# Tuning a minibinder against the FAD-binding domain of nitrate reductase

A loop tyrosine, offering both a ring to pack against and groups for hydrogen bonding, is the landmark of this site on the FAD-binding FR-type domain of nitrate reductase [NADPH] from Pichia angusta.

Target sequence: RKWHKITLAEKEVISSDSRIFKFDLEHSEQLSGLPTGKHLFLRLKDSSGKYVMRAYTPKSSNSLRGRLEILIKVYFPNREYPNGGIMTNLIENLQVGNQIEVKGPVGEFEYV

Starting minibinder, 86 residues: MEFLELSLEKAREIARKAEEKLAKAKKLGEAILSPEIEGVEVDMQFNFKNGKLVALFIEVPEEEAEKVKEAVKKGKIPESGPVEPA

Folding the sequences together gives this model.
Amino acid sequence: RKWHKITLAEKEVISSDSRIFKFDLEHSEQLSGLPTGKHLFLRLKDSSGKYVMRAYTPKSSNSLRGRLEILIKVYFPNREYPNGGIMTNLIENLQVGNQIEVKGPVGEFEYV
Amino acid sequence: MEFLELSLEKAREIARKAEEKLAKAKKLGEAILSPEIEGVEVDMQFNFKNGKLVALFIEVPEEEAEKVKEAVKKGKIPESGPVEPA
């Protein structure tokens, strides 16, 4: 599986720290439908240009053709974690039209 | 970089052995630990839902993936490292 570009199309605020991030796929078939319980990996570059990668389970089913929706809890900076969650703050700071990369599904990937 | 997804059985074994150290991760929900396994620096992503561990992933350099996989299979448990939110 290779990394594919996806574009932030919409951010739906659910609560103070939870959002549904809605991404457009370059090609509707890139993720080949997402069976229940499968994971995707997202990656973004931090301010130094280093990739940060995390696994997420998409909210939407493959019936939302061409669109990937992910419910994400953002871990904002606080006293204990001055930078918060590094990945989720990178995602929270995305603008509509920005691109990130996705790989998957991977839940049938290597188990140990 | 490659990811290894642990079976829930293996993930819970790791969680049991590190119970006190993972209390913070459980509270966070989605947490990253960055320990060494057999001298390889890895990132472990612990996903908890409703206080229960539902997934564990290990991100490793591609060239080190087989070494880390074998270590985990043989029951080598990572040393605890810092816990960070995802």

Every structure and outcome here is computed rather than measured.

The landmark, target Tyr75, meets binder Leu28, Glu30 and Pro85. Binder Phe3, Ile32, Gln45 and Phe57 cover a patch formed by target His39, Phe41, Met53, Arg54 and Ala55, while the binder's first strand runs beside the target's tail, which ends at Val112. Each round mutates the reference, meaning the best design so far, which changes only when a variant outperforms it.

## Round 1: I32S and A86G

Does the variant with I32S and A86G gain or lose affinity? It is predicted to lose a great deal. In the reference, binder Ile32 rests against target Arg54, and the Ala86 backbone hydrogen-bonds to target Met87 and Thr88. The variant cannot be placed reliably. Serine offers less packing surface and glycine loosens the backbone, so either could be responsible.

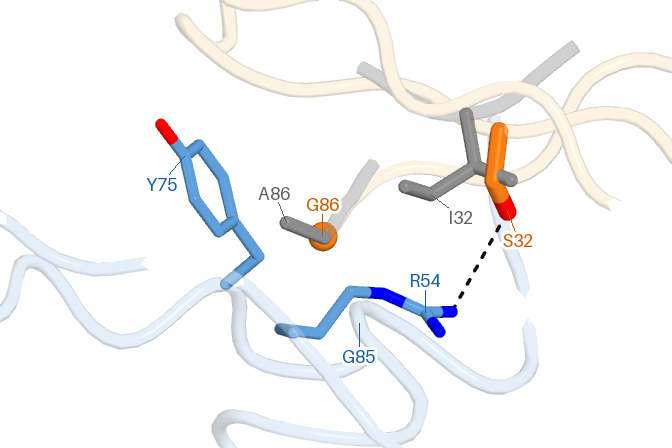
A86G and I32S, with old side chains in gray, new ones in orange, and target Arg54, Tyr75 and Gly85 in blue. Dashes in these pictures mark polar contacts in a single prediction; the text follows the consensus of the predictions, so the two can differ.

## Round 2: Q45W and V72W

What do Q45W and V72W do to binding? They impair it, according to the prediction. On binder strand 3, Trp45 still touches target Arg54 and Ala55 but lacks glutamine's hydrogen bond to the Ala55 backbone. On helix 2, binder position 72 trades target Val112 for Tyr111, and the first strand shifts along the tail. The cost cannot be assigned to either mutation alone.

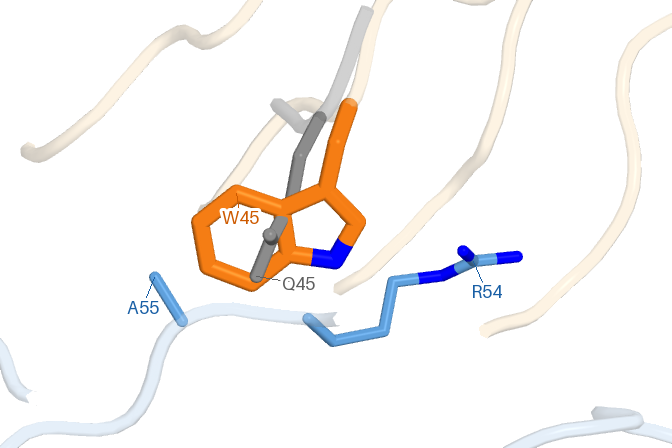
Q45W beside target Arg54 and Ala55.

## Round 3: V83I

Should we expect V83I to improve the binder? No, expect no meaningful change. On binder strand 5, valine and isoleucine both merely graze target Tyr81, so the extra carbon probably has little to grip. The reference stays.

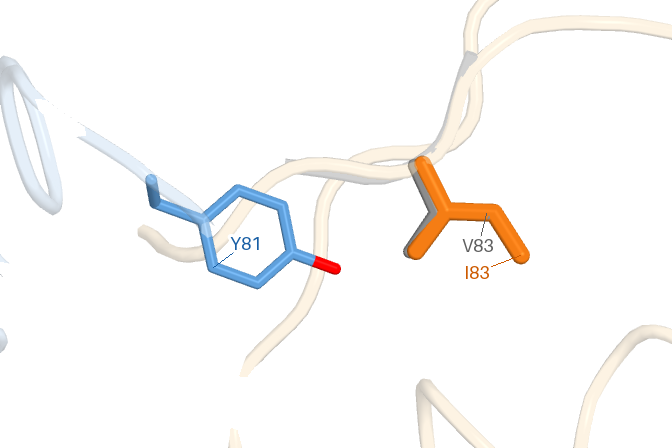
V83I beside target Tyr81.

## Round 4: L4H and G29V

Do L4H and G29V make the binder less effective? Yes, far less in the prediction. Binder Leu4 originally packs against target Val112 and Gly29 brushes target Tyr75, but the variant finds no convincing placement. Histidine may suit a nonpolar contact poorly, or valine may strain a loop shaped around glycine.

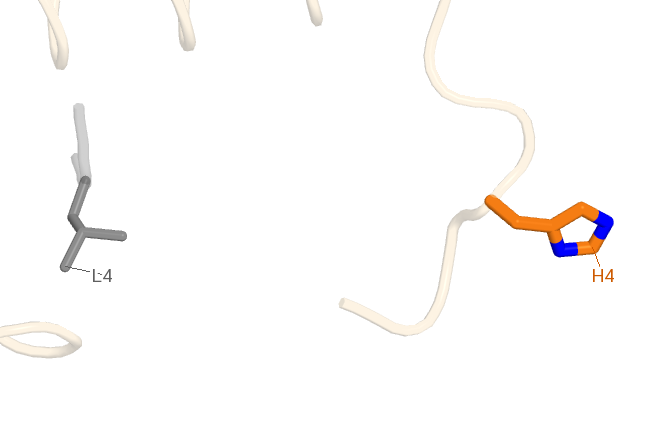
L4H, with the old binder laid onto the new pose and no target residue near enough to draw.

## Round 5: K69R and V72W

Do K69R and V72W do anything to binding at all? Not really, the pair is modelled as neutral. Binder Lys69 forms a salt bridge with target Glu110 and, like Val72, touches target Val112. Neither replacement holds a steady contact, while binder Glu5 moves to target Gly107 and Glu108. These helix 2 contacts seem dispensable, or are compensated by that shift.

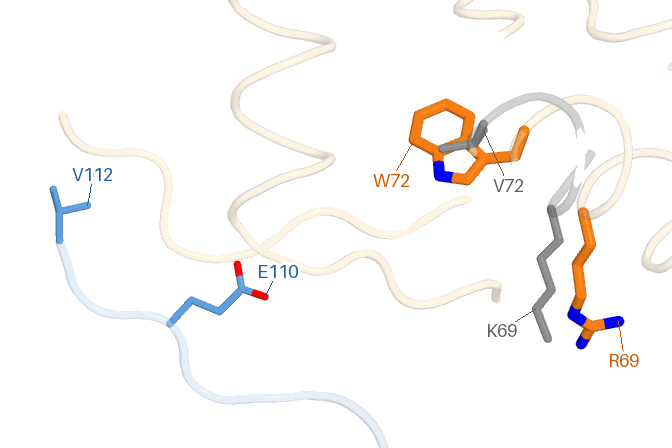
K69R and V72W with target Glu110 and Val112.

## Round 6: F57L

What is the binding verdict on F57L? Indifferent, with no real change predicted. On binder strand 4, leucine gives up phenylalanine's contact with target His39 but keeps Phe41 and Ala55. An aromatic ring appears unnecessary for covering this nonpolar spot.

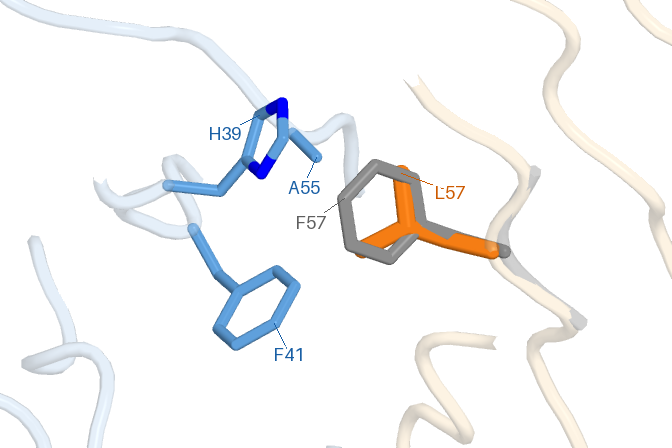
F57L with target His39, Phe41 and Ala55.

## Round 7: F3L

Does F3L gain or lose affinity relative to the reference? Neither gain nor loss is predicted. On binder strand 1, leucine lies against target Phe41 and Met53 just as phenylalanine does, suggesting that either hydrophobic side chain serves.

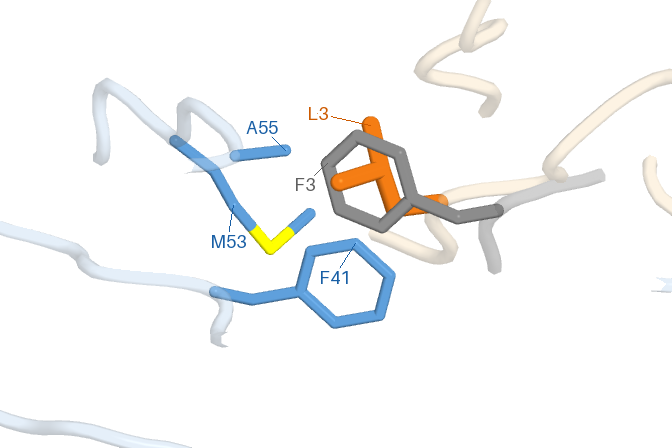
F3L with target Phe41, Met53 and Ala55.

## Round 8: L6W and K24R

How do L6W and K24R affect binding? They are predicted to impair it severely. In the reference, binder Leu6 skims target Tyr111 and Val112, and Lys24 on helix 1 forms a salt bridge with target Glu80. No dependable pose emerges for the variant. Since arginine keeps the charge, tryptophan's bulk is a plausible cause, but it is not tested alone.

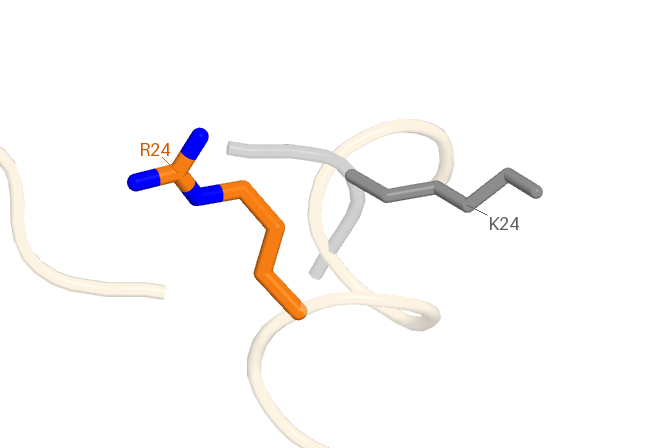
K24R, with the old binder overlaid on the new pose and no target residue within drawing range.

## Round 9: I32K

If we introduce I32K, should the binder improve? No, expect a steep decline. Ile32 on binder strand 2 packs against target Arg54, whereas the lysine variant has no trustworthy pose. Replacing a branched, strand-favoring side chain with a positive charge beside arginine probably brings both poorer packing and repulsion.

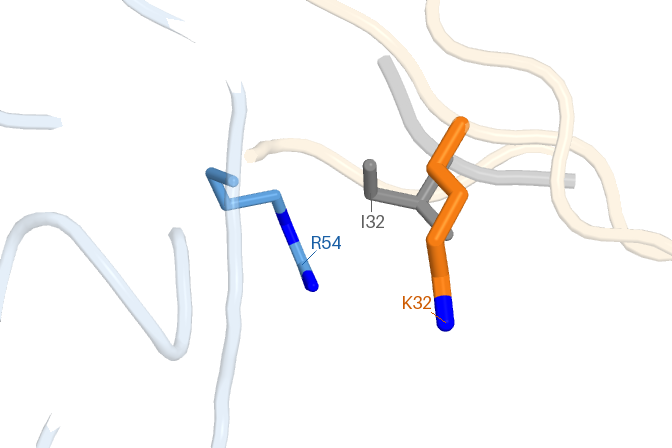
I32K beside target Arg54.

## Round 10: L53I

Does L53I render the binder less effective? No, it is predicted to be more effective, and it becomes the reference. Neither leucine nor isoleucine at this position on binder strand 4 touches the target steadily, so contacts do not explain the gain. Isoleucine's preference for strands might help support the binder's sheet.

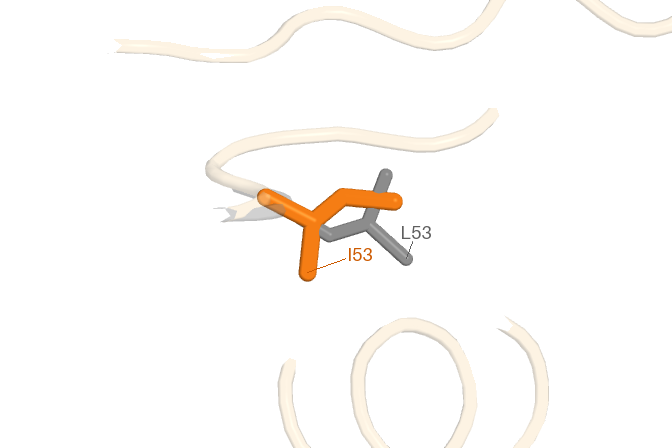
L53I, with no target residue close enough to draw.

## Round 11: E5F

Does E5F change binding at all? Not really, it is computed to be neutral and is not kept. In the new reference, Glu5 on binder strand 1 hydrogen-bonds to target His39, touches Phe109 and pairs with the Glu110 backbone. Phenylalanine keeps that pairing and packs against target His39, Gly107 and Tyr111, while binder Phe57 loses target Phe41. The gains and losses may cancel.

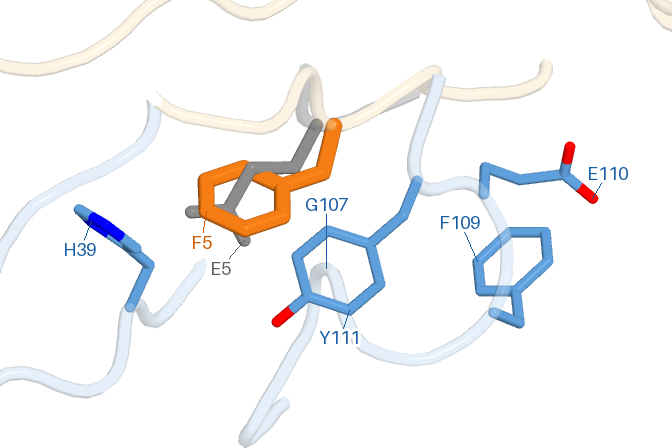
E5F with target His39, Gly107, Phe109, Glu110 and Tyr111.

## Round 12: M1F and Q45V

What is the verdict on M1F with Q45V? Unfavorable, with much weaker binding predicted. Binder Met1 only grazes target Met53, while Gln45 packs against target Arg54 and Ala55 and bonds to the Ala55 backbone. The variant's placement is uncertain. Valine's side chain cannot make that hydrogen bond, though the new terminal ring could also contribute.

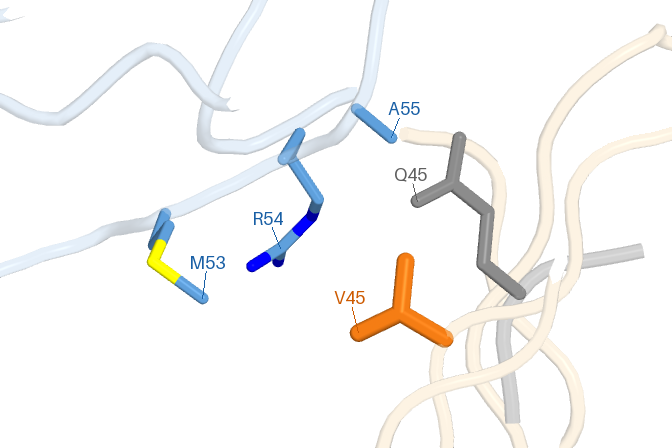
Q45V with target Met53, Arg54 and Ala55.

## Round 13: F57Q

Does the F57Q variant gain or lose affinity? Its predicted affinity drops sharply. Binder Phe57 covers target His39, Phe41 and Ala55, but glutamine retains only His39, and binder Glu30 loses a hydrogen bond to target Tyr75. Since leucine is tolerated here, the position seems to need nonpolar character more than a ring.

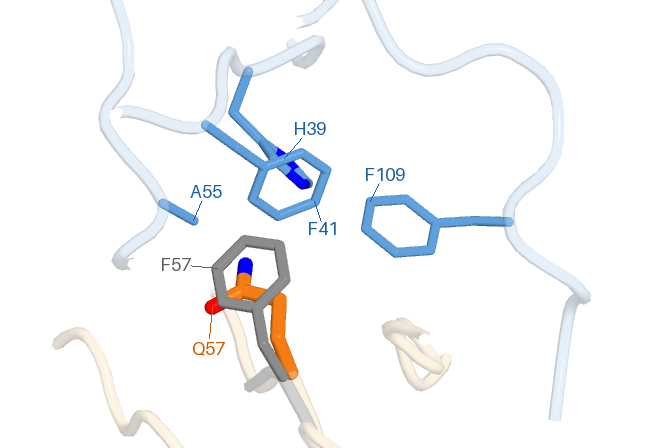
F57Q with target His39, Phe41, Ala55 and Phe109.

## Round 14: P85R

What does P85R do to binding? It greatly impairs modelled binding. Pro85 on binder strand 5 nestles among target Tyr75, Tyr81, Gly84 and Gly85, and with arginine the binder has no reliable placement. A compact, rigid ring likely suits this niche much better than a long charged chain.

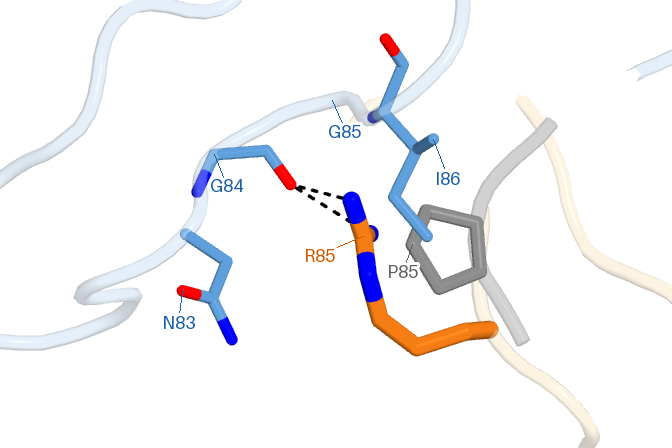
P85R with target Asn83, Gly84, Gly85 and Ile86, the old binder laid onto the new pose.

## Round 15: E5I

Should we expect an improvement from E5I? Yes, improvement is expected, and E5I joins L53I in the reference. Binder Glu5 engages target His39, Phe109 and the Glu110 backbone. Isoleucine instead packs against target His39, Phe41, Val106 and Tyr111 and pairs with the Val112 backbone. Because phenylalanine brings no gain here, the advantage probably lies in a branched shape that reaches Phe41 and Val106, beyond hydrophobicity alone.

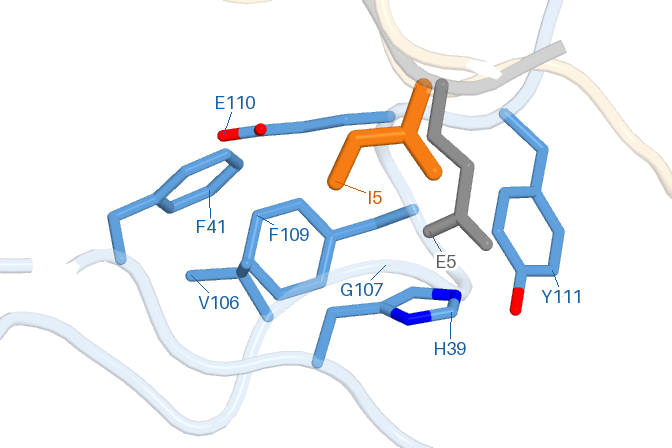
E5I with target His39, Phe41, Val106, Gly107, Phe109, Glu110 and Tyr111.

## Round 16: I32Y and E84Y

Do I32Y and E84Y leave the binder less effective? Yes, the prediction is for weaker binding. Binder Tyr32 keeps the contact with target Arg54 and adds a hydrogen bond to the target Met53 backbone. Binder position 84 goes from brushing target Tyr81 to packing against target Ile86. Meanwhile, binder Ile5 loses target Tyr111 and Val112 as the first strand rearranges, which may outweigh the new contacts. The two mutations' effects cannot be separated.

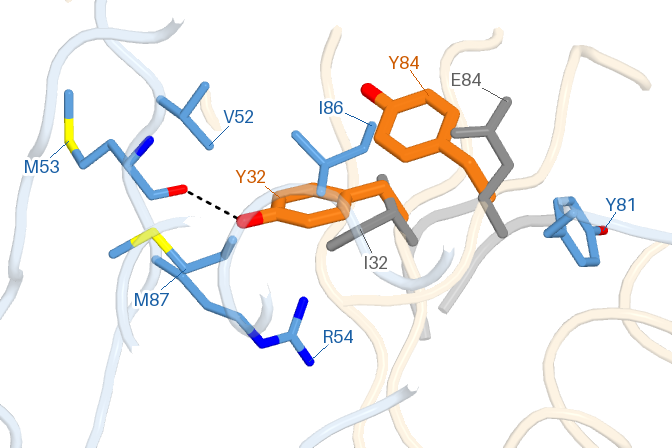
I32Y and E84Y with target Val52, Met53, Arg54, Tyr81, Ile86 and Met87.

## Round 17: Q45E

Does Q45E have any effect on binding? Yes, it is predicted to weaken it. Like glutamine, binder Glu45 touches target Arg54 and bonds to the Ala55 backbone, but it stops packing against Ala55 and forms no salt bridge. Binder Ile32 also loses target Arg54, and binder Phe57 loses target Phe41. A charge here may unsettle the surrounding packing.

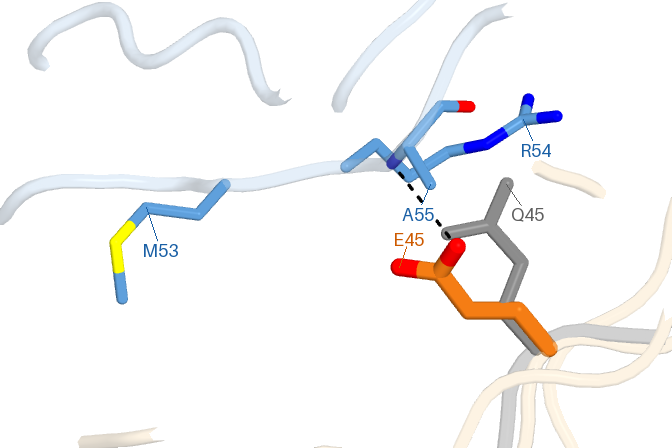
Q45E with target Met53, Arg54 and Ala55.

## Round 18: L6M and E30M

What is the binding verdict on L6M with E30M? Mildly favorable: predicted binding is slightly stronger, and both are kept. Binder Met6 touches target Val112 as leucine does. On strand 2, binder Met30 gives up glutamate's side-chain hydrogen bond to target Tyr75, keeps the backbone bond and packing, and reaches target Tyr56. Binder Leu28 also settles against Tyr75. Flexible methionine plausibly suits these aromatic neighbors, though neither mutation is tested alone.

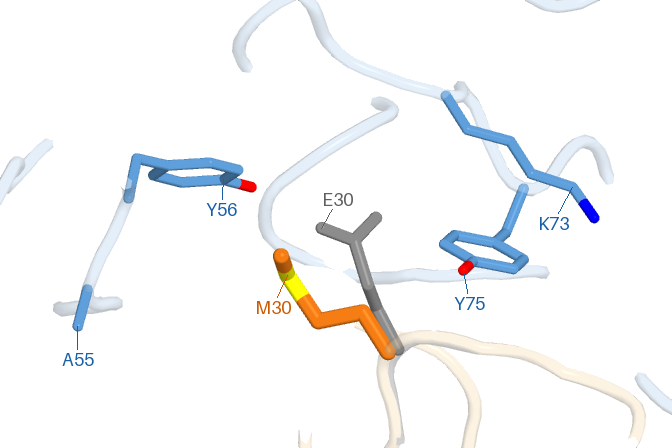
E30M with target Ala55, Tyr56, Lys73 and Tyr75.

## The design with E5I, L6M, E30M and L53I

The best design overall carries these four mutations and is predicted to bind far better than the starting one.

Final sequence: MEFLIMSLEKAREIARKAEEKLAKAKKLGMAILSPEIEGVEVDMQFNFKNGKIVALFIEVPEEEAEKVKEAVKKGKIPESGPVEPA

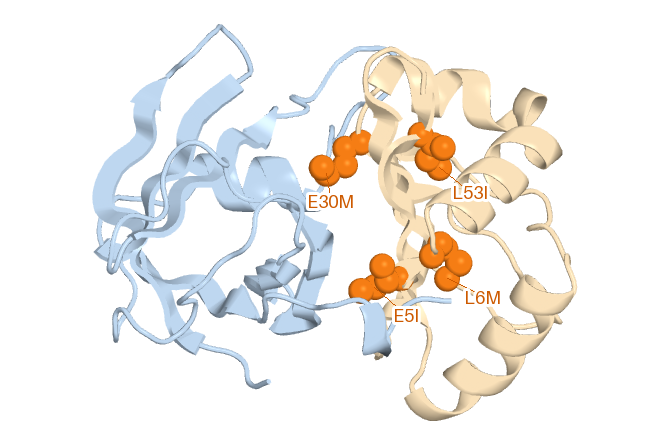
The whole final complex, with the target pale blue, the binder pale orange and side chains that differ from the start as orange spheres.

## What this target wants

The predictions favor nonpolar cover around target Phe41: isoleucine at binder position 5, and phenylalanine or leucine at positions 3 and 57. Backbone hydrogen bonds tie the binder's first strand to the target's tail, although the exact pairing can shift without cost.

At target Arg54 and Ala55, they favor binder Ile32 and the neutral amide of Gln45. Around target Tyr75, they favor compact binder Pro85, with the neighboring Ala86 backbone bonded to target Met87 and Thr88. Methionines at binder positions 6 and 30 help slightly as a pair, and binder Ile53 helps without steady target contact.

The predictions argue against a polar glutamine at binder position 57, lysine at 32, arginine at 85 and glutamate at 45, even with a target arginine nearby. Added aromatic bulk brings no predicted gain in any variant tried, so a side chain's fit appears to matter more than its size.